User: The target is the dinitrogenase iron-molybdenum cofactor biosynthesis domain-containing protein from Schaalia cardiffensis.

Target sequence: MRIALPVNGEDLDPRWGKAHDVVVTEVDHGEISSWELHEVEWDRLHDEGPHGTHHARIVRFLIANKVDTVVIDHAGQSMLNTMAKMGLRVITGQTGSARQAALRAAAPQP

Starting antibody Fv: VH: EVKLVESGGDLVKPGGSLKLSCAASGFTVSYAMMSWVRQTPDKRLEWVATIMFDDSDKYYPDSVKGRFTISRDNAKNTLYLQIDSLKSEDTAIYFCARLAIGWVMDYWGQGTSVTVSS VL: DIVMTQSPATLSVTPGDRVSLSCRASQTIEFFLHWYQQKSHESPRLLIKFASELESGIPSRFSGSGSGSDFTLSINSVEPEDVGVYYCQNGSDASITFGGGTKLEIK

This is the structural model for those sequences.
């Protein structure tokens, strides 16, 4: 399972579309096997370029990193709709430790 | 190494039922979106079922809805396709495939042959 | 459903030729277009994803272009091993549809 999370230090950043840092993590059988920090600078870039440029930037990042799951606090409805149409698993309402949020998202359903 | 192996294809009469299996290795089937695609004798490809990350979240085209059921057994790392009320137009080679985001089918099995004949 | 139309149905070529295979969607699918190759007696294999992204392990003579509703698969110098059927696939939503295929054969 490859999970993307916006981070601020060790914690989830509540901002998806305006995050400075995004972690891509691989979680296998309840264990984190990689933790890759990406300085995406979406906090600076989100207003640059024509309409829709920033959504495409986020989508290309997810594709390039083979992300299947996004773990966030919240995102705008247009971004949520885009991610759902692509078949992404989006888990919202998450706060606190980024590592714990990733492990919760990878846990088998009871 | 990702590997998908289908089995359970057979010769069946119209109105019959069949359960296809797809054994997966090199990844955990419950952590993936999975699909079934069939290839009819005229070589056309037709998607027939998808199961999402949540097992209750399943998709079918209208041509098979109500007759086909996709499922998986996480303990066996195996995908299934239950095919009921078989029709002659269901004659095909059935492939299982792993889906990635954007509905990309990045790995395919070898296929299992289903023939529906009187 | 989004209808995917491929042309030509059959393409007969000489090794070394540059070839182009066409795929058209009945409505815009942006760049969510994927290409598969199926050789005789084999299962389909992913060649190109998202219109132009070459899958790992696929020879660089293959390329994809286009966006919106018109897409092209190109082989810049056909080799005998490229014989097979090429399918395009709509990946813009969960209602997956394929084109009818283009058969590539050697004269």
């Amino acid at each position: 399972m490859r999970i993307a999370l916006p981070v601020n230090g060790e914690d989830l950043d509540p901002r998806w579309g305006k995050a400075h840092d995004v972690v891509v993590t691989e979680v296998d059988h309840g264990e984190i096997s990689s933790w890759e920090l990406h300085e995406v600078e979406w906090d600076r870039l989100h207003d640059e370029g024509p309409h829709g440029t920033h959504h495409a930037r986020i989508v290309r990042f997810l594709i390039a990193n083979k992300v299947d799951t996004v773990v966030i606090d919240h995102a705008g409805q247009s971004m949520l709709n885009t991610m759902a149409k692509m078949g992404l698993r989006v888990i919202t309402g998450q706060t606190g430790s980024a590592r714990q949020a990733a492990l919760r998202a990878a846990a088998p359903q009871p | 190494e990702v590997k998908l192996v289908e089995s359970g294809g057979d010769l069946v009469k119209p109105g019959g039922s069949l359960k296809l299996s797809c054994a997966a290795s090199g990844f955990t089937v419950s952590y993936a979106m999975m699909s079934w695609v069939r290839q009819t004798p005229d070589k056309r490809l037709e998607w027939v079922a998808t199961i999402m990350f949540d097992d209750s979240d399943k998709y079918y085209p209208d041509s098979v809805k109500g007759r086909f059921t996709i499922s998986r057994d996480n303990a066996k790392n195996t995908l299934y396709l239950q095919i009921d009320s078989l029709k002659s137009e269901d004659t095909a080679i059935y492939f299982c495939a792993r889906l990635a985001i954007g509905w990309v089918m990045d790995y395919w099995g070898q296929g299992t042959s289903v023939t529906v004949s009187s | 459903d989004i209808v995917m139309t491929q042309s030509p149905a059959t393409l007969s070529v000489t090794p070394g030729d540059r070839v182009s295979l066409s795929c058209r969607a009945s409505q815009t699918i942006e760049f969510f277009l994927h290409w598969y190759q199926q050789k005789s007696h084999e299962s389909p294999r992913l060649l190109i994803k998202f219109a132009s992204e070459l899958e790992s392990g696929i020879p660089s003579r293959f390329s994809g272009s286009g966006s919106g509703s018109d897409f092209t698969l190109s082989i810049n110098s056909v080799e005998p091993e490229d014989v097979g059927v090429y399918y395009c696939q709509n990946g813009s939503d969960a209602s997956i549809t394929f084109g009818g295929g283009t058969k590539l054969e050697i004269k």

Advisor: All structures and binding effects discussed here are inferred by computation, not observed in experiments.

User: With the heavy chain (HC) and light chain (LC) each numbered sequentially, what does LC Phe31→Gly do?

Advisor: It is predicted to impair binding severely. In the starting design, this CDR-L1 phenylalanine rests against Ile63 on a target helix. Glycine leaves no side chain to cover that hydrophobic surface and makes the loop more flexible, either of which could explain why the candidate finds no reliable binding pose. The starting design remains the current lead.

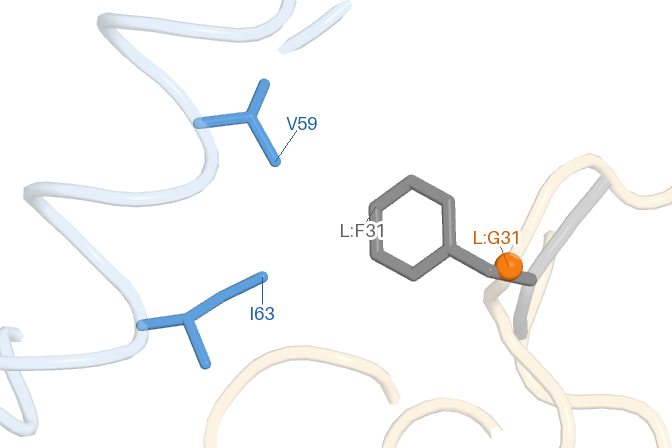
LC Phe31→Gly beside target Val59 and Ile63, with the old side chain in gray, the new residue in orange and the target's residues in blue. Throughout, dashed lines are the polar contacts of just the one model drawn; the text goes by what most predictions agree on, which may be fewer bonds.

User: What about HC Ile101→Leu together with LC Phe31→Tyr?

Advisor: This candidate ranks far lower. HC Ile101, in CDR-H3, sits against a hydrophobic patch of target Leu62, Ile63 and Leu88. Leucine moves the side chain's branch point, while tyrosine adds a polar hydroxyl to the ring that meets Ile63. The complex can no longer be modelled with confidence, and this pair alone cannot show which substitution is responsible.

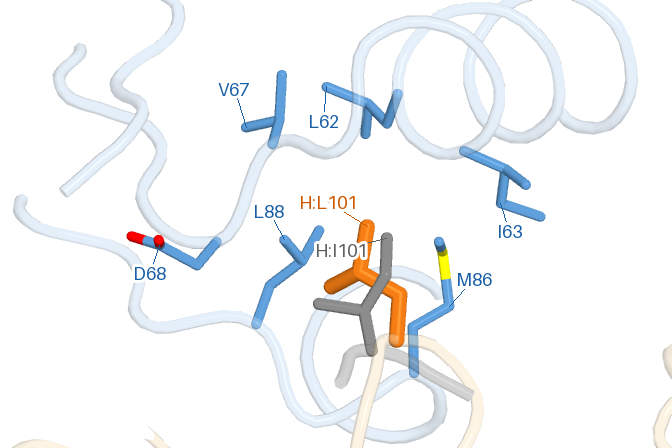
HC Ile101→Leu with target Leu62, Ile63, Val67, Asp68, Met86 and Leu88.

User: And HC Ile101→Phe?

Advisor: The modelled interaction gets much weaker. Phenylalanine is hydrophobic too, but its broad, rigid ring may not fit where isoleucine nestles among target Leu62, Ile63 and Leu88. No dependable pose emerges, so a poor fit is only an inference.

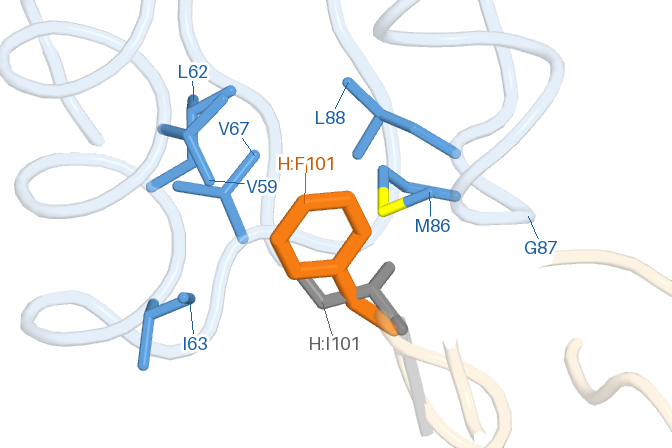
HC Ile101→Phe with target Val59, Leu62, Ile63, Val67, Met86, Gly87 and Leu88.

User: Suppose HC Ile101→Phe is combined with HC Tyr31→Ala.

Advisor: The combination is predicted to be highly damaging. HC Tyr31, in CDR-H1, only grazes target Met1 and His29, and trimming it to alanine does not restore a credible pose. Since Phe101 is enough for a large drop by itself, this says little about alanine.

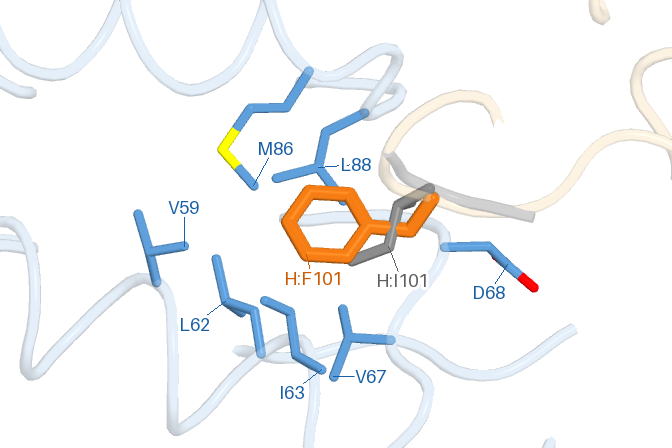
HC Ile101→Phe with target Val59, Leu62, Ile63, Val67, Asp68, Met86 and Leu88.

User: How does HC Ile101→Leu fare alone?

Advisor: It is predicted to weaken binding sharply. Leucine matches isoleucine in size and hydrophobicity, yet the placement against target Leu62, Ile63 and Leu88 becomes uncertain. That suggests shape matters here, at least in the starting design. It also means the earlier pairing cannot tell us whether LC Tyr31 is tolerated.

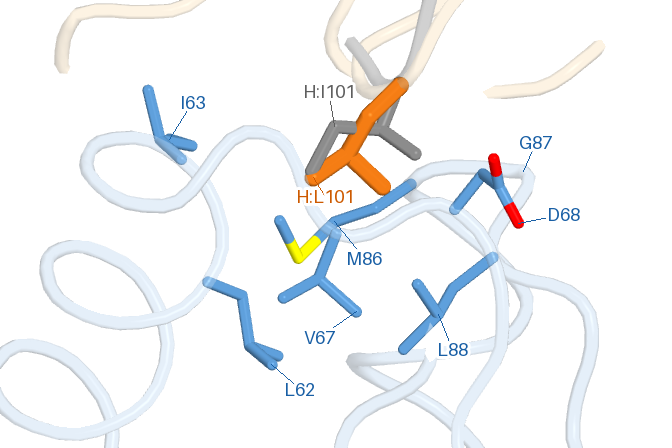
HC Ile101→Leu with target Leu62, Ile63, Val67, Asp68, Met86, Gly87 and Leu88.

User: What happens with HC Tyr31→Arg and HC Phe53→Gly?

Advisor: The candidate ranks lower. HC Phe53, in CDR-H2, lies against target Asp68 and the strand residue Arg89, and glycine removes that ring entirely. Arginine meanwhile brings a positive charge to the fringe near target Met1 and His29. Losing the ring is a plausible cause, but the pose is unreliable and the two effects cannot be separated.

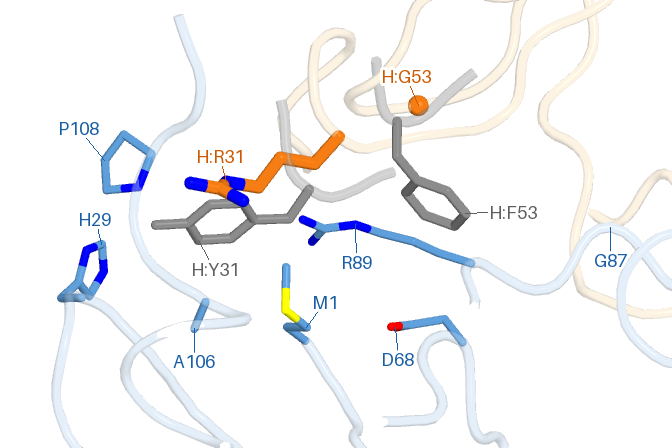
HC Phe53→Gly and HC Tyr31→Arg with target Met1, His29, Asp68, Gly87, Arg89, Ala106 and Pro108.

User: What is the effect of HC Met52→Ile?

Advisor: It is predicted to impair binding. This CDR-H2 methionine leans on Gly87, in the loop just after a target helix. A slender, flexible side chain may settle against the exposed backbone more easily than a branched one, though the isoleucine candidate gives no trustworthy pose to check.

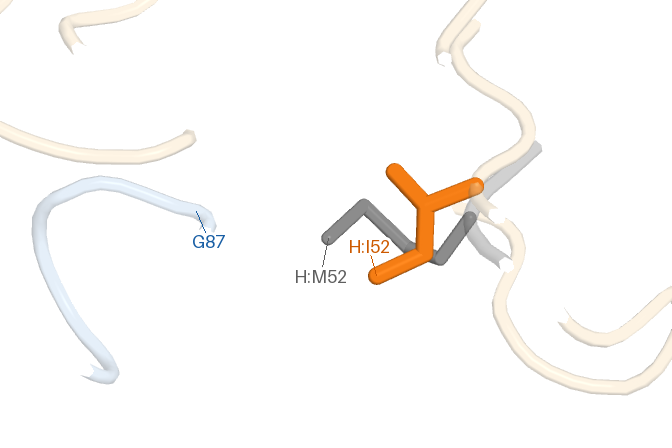
HC Met52→Ile beside target Gly87.

User: And HC Met33→Lys?

Advisor: This substitution is predicted to improve binding. Methionine at this CDR-H1 position simply packs against target Gly87. Lysine keeps that contact and adds a hydrogen bond to the Gly87 backbone, probably because it has a similarly long, unbranched chain tipped with a donor suited to a carbonyl oxygen.

Nearby, HC Tyr31 gains a hydrogen bond to the backbone of target Ala106 and HC Ile101 reaches target Met86, while HC Met52 eases away from Gly87. The Lys33 candidate becomes the current lead.

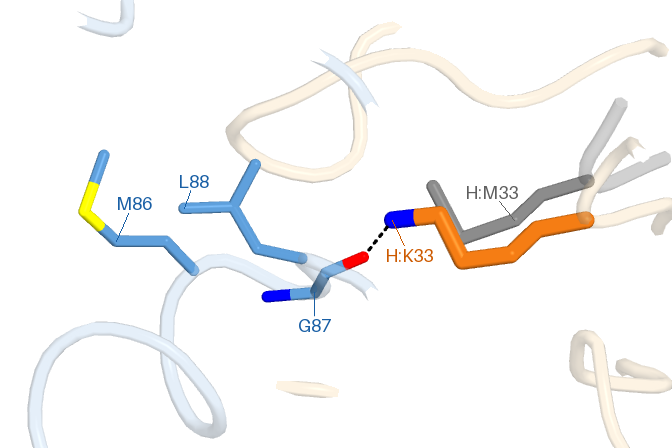
HC Met33→Lys with target Met86, Gly87 and Leu88.

User: From there, what do HC Tyr31→Ile and HC Lys33→His do?

Advisor: Together they make the modelled interaction far weaker. HC Tyr31 touches target Met1 and bonds to the Ala106 backbone, but isoleucine has no hydroxyl to offer. Histidine can donate a hydrogen bond, yet may be too short to reach Gly87 as lysine does. With both changed and no convincing pose, the cost cannot be assigned to either.

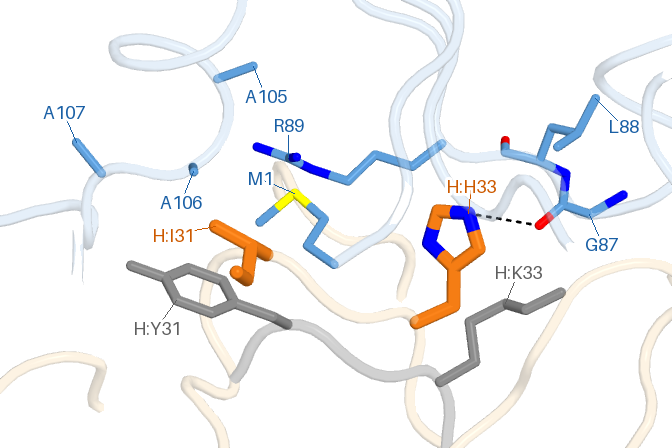
HC Tyr31→Ile and HC Lys33→His with target Met1, Gly87, Leu88, Arg89, Ala105, Ala106 and Ala107.

User: What about just HC Lys33→Ile?

Advisor: It ranks well below the current lead, by a large margin. Isoleucine's side chain cannot hydrogen-bond to target Gly87, and the pose becomes uncertain. Methionine lacks that bond too and still supports a pose, so reach and flexibility probably matter as well. Lys33 stays.

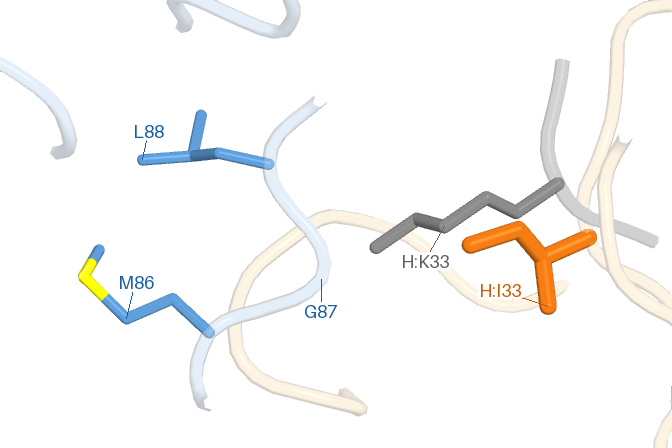
HC Lys33→Ile with target Met86, Gly87 and Leu88.

User: How does HC Met52→Thr with HC Ile101→Leu compare?

Advisor: The pair is predicted to weaken binding. HC Met52 only brushes target Gly87 in the current lead, and the shorter threonine makes no consistent target contact. Leu101 touches the same target residues as isoleucine: Leu62, Ile63, Met86 and Leu88. Leucine can therefore occupy the patch in this background, though perhaps less snugly. These small contact differences do not clearly explain the decline, and neither substitution is kept.

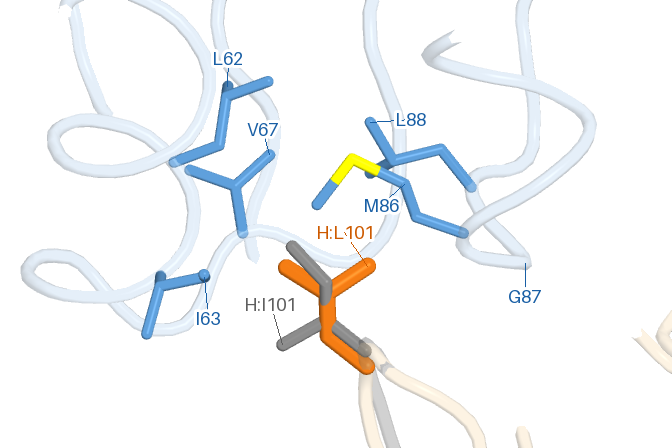
HC Ile101→Leu with target Leu62, Ile63, Val67, Met86, Gly87 and Leu88.

User: What do HC Trp103→Phe and LC Asp93→Gly do?

Advisor: They are predicted to be advantageous together. In CDR-H3, Trp103 covers target Met86 and Gly87 and hydrogen-bonds to the Lys85 backbone. Phenylalanine keeps the packing but gives up the bond. In CDR-L3, Asp93 scarcely meets Lys85, whereas Gly93 forms a backbone-to-backbone hydrogen bond with it, perhaps because glycine lets the loop approach more closely.

LC Glu30 also gains a salt bridge to target Lys85, and HC Met52 settles back onto Gly87. Neither substitution can be credited alone, and both join Lys33 in the current lead.

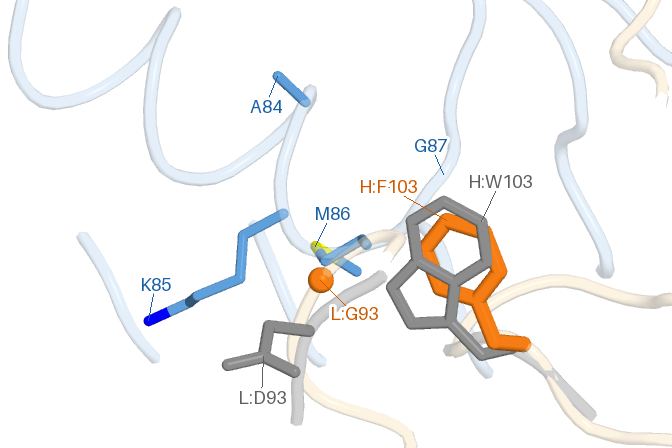
HC Trp103→Phe and LC Asp93→Gly with target Ala84, Lys85, Met86 and Gly87.

User: And then HC Phe103→Tyr?

Advisor: The modelled interaction gets weaker. Tyrosine still touches target Gly87 but loses Met86, and the backbone bond between LC Gly93 and target Lys85 disappears. Its hydroxyl may need extra room at the ring's tip, shifting both the ring and the neighboring loop. Phe103 is retained.

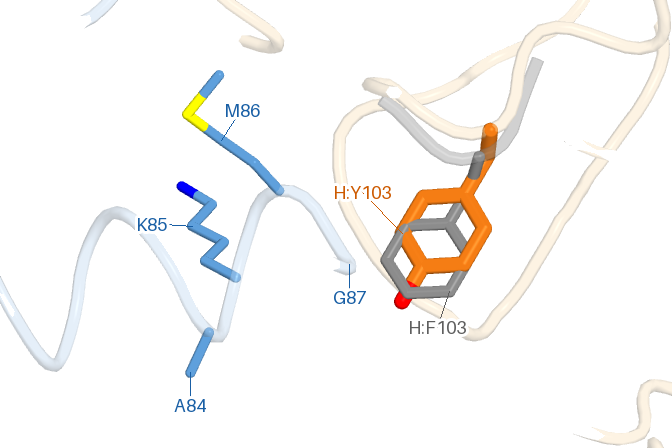
HC Phe103→Tyr with target Ala84, Lys85, Met86 and Gly87.

User: What does LC Ser92→Trp do?

Advisor: It is predicted to strengthen binding. The small CDR-L3 serine hardly reaches target Lys85, while tryptophan lies against both Thr82 and Lys85. Its broad ring plausibly covers open helix surface, including the hydrocarbon stretch of the lysine.

LC Phe31 also picks up target Arg60, and LC Phe32 gains target Val59 and Ile63. The salt bridge from LC Glu30 to Lys85 is lost, so the wider packing appears to outweigh it. This candidate is now the current lead.

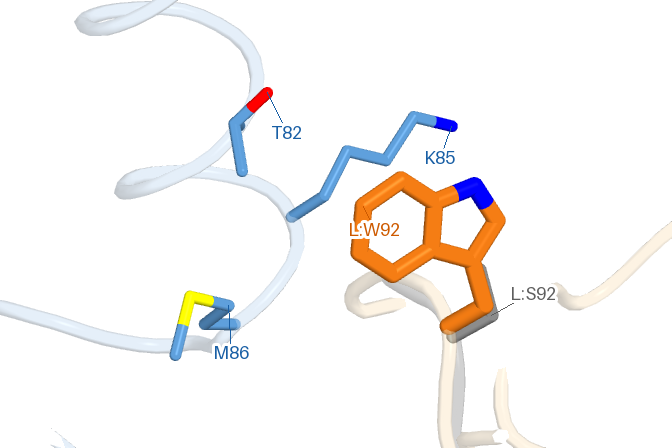
LC Ser92→Trp with target Thr82, Lys85 and Met86.

User: What about HC Gly102→Arg?

Advisor: It is predicted to be severely damaging. This CDR-H3 glycine makes a backbone-to-backbone hydrogen bond with target Met86. Such a close approach probably leaves no room for arginine, and the loop may also need glycine's conformational freedom. No reliable pose is found, and Gly102 stays.

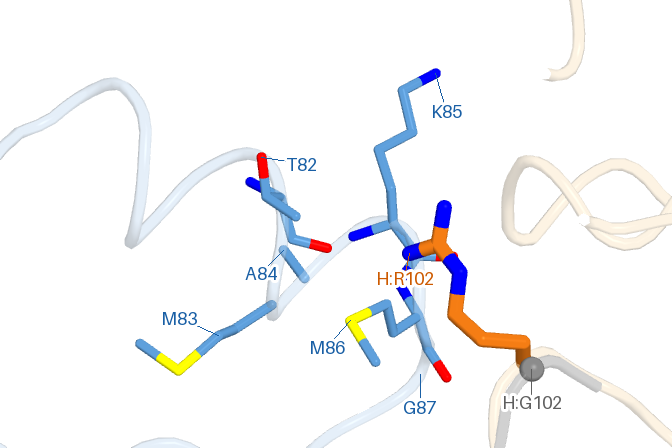
HC Gly102→Arg, overlaid on the earlier design's pose, with target Thr82, Met83, Ala84, Lys85, Met86 and Gly87.

User: Which design is best overall, and what does this target want from a binder?

Advisor: The best carries HC Met33→Lys, HC Trp103→Phe, LC Ser92→Trp and LC Asp93→Gly. It ranks far higher than the start in predicted binding, with a confidently modelled interface.

Final sequence: VH: EVKLVESGGDLVKPGGSLKLSCAASGFTVSYAKMSWVRQTPDKRLEWVATIMFDDSDKYYPDSVKGRFTISRDNAKNTLYLQIDSLKSEDTAIYFCARLAIGFVMDYWGQGTSVTVSS VL: DIVMTQSPATLSVTPGDRVSLSCRASQTIEFFLHWYQQKSHESPRLLIKFASELESGIPSRFSGSGSGSDFTLSINSVEPEDVGVYYCQNGWGASITFGGGTKLEIK

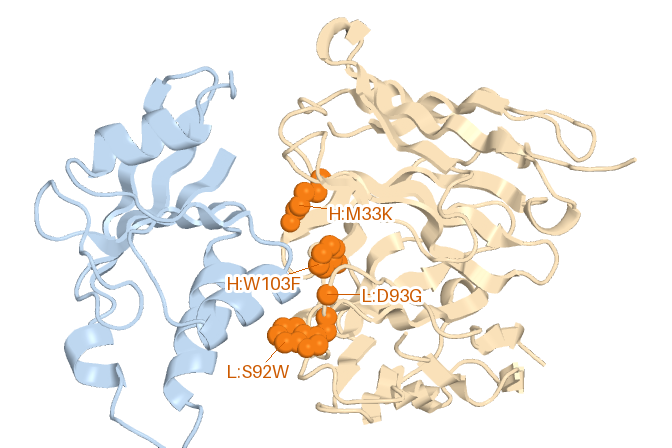
The whole final complex, with the target in pale blue, the binder in pale orange and the side chains that differ from the start as orange spheres.

The predictions favor hydrogen bonds to the target's backbone where its helix ends and turns into a loop. LC Gly93 pairs with Lys85, HC Gly102 with Met86, and the long side chain of HC Lys33 with Gly87.

Around these bonds, they favor well-fitted hydrophobic side chains. HC Ile101 meets target Leu62, Ile63, Met86 and Leu88, while LC Phe31, Phe32 and Phe50 gather around Ile63. HC Phe103 covers Met86 and Gly87, flexible HC Met52 rests on Gly87, HC Phe53 lies against Asp68 and Arg89, and LC Trp92 spans Thr82 and Lys85.

They argue against removing the ring at LC 31, placing isoleucine at HC 33 or 52, using leucine or phenylalanine at HC 101, crowding HC 102 with arginine, or adding a hydroxyl to HC Phe103. Added bulk looks most promising beside target Thr82 and Lys85, while the core appears to call for a precise shape.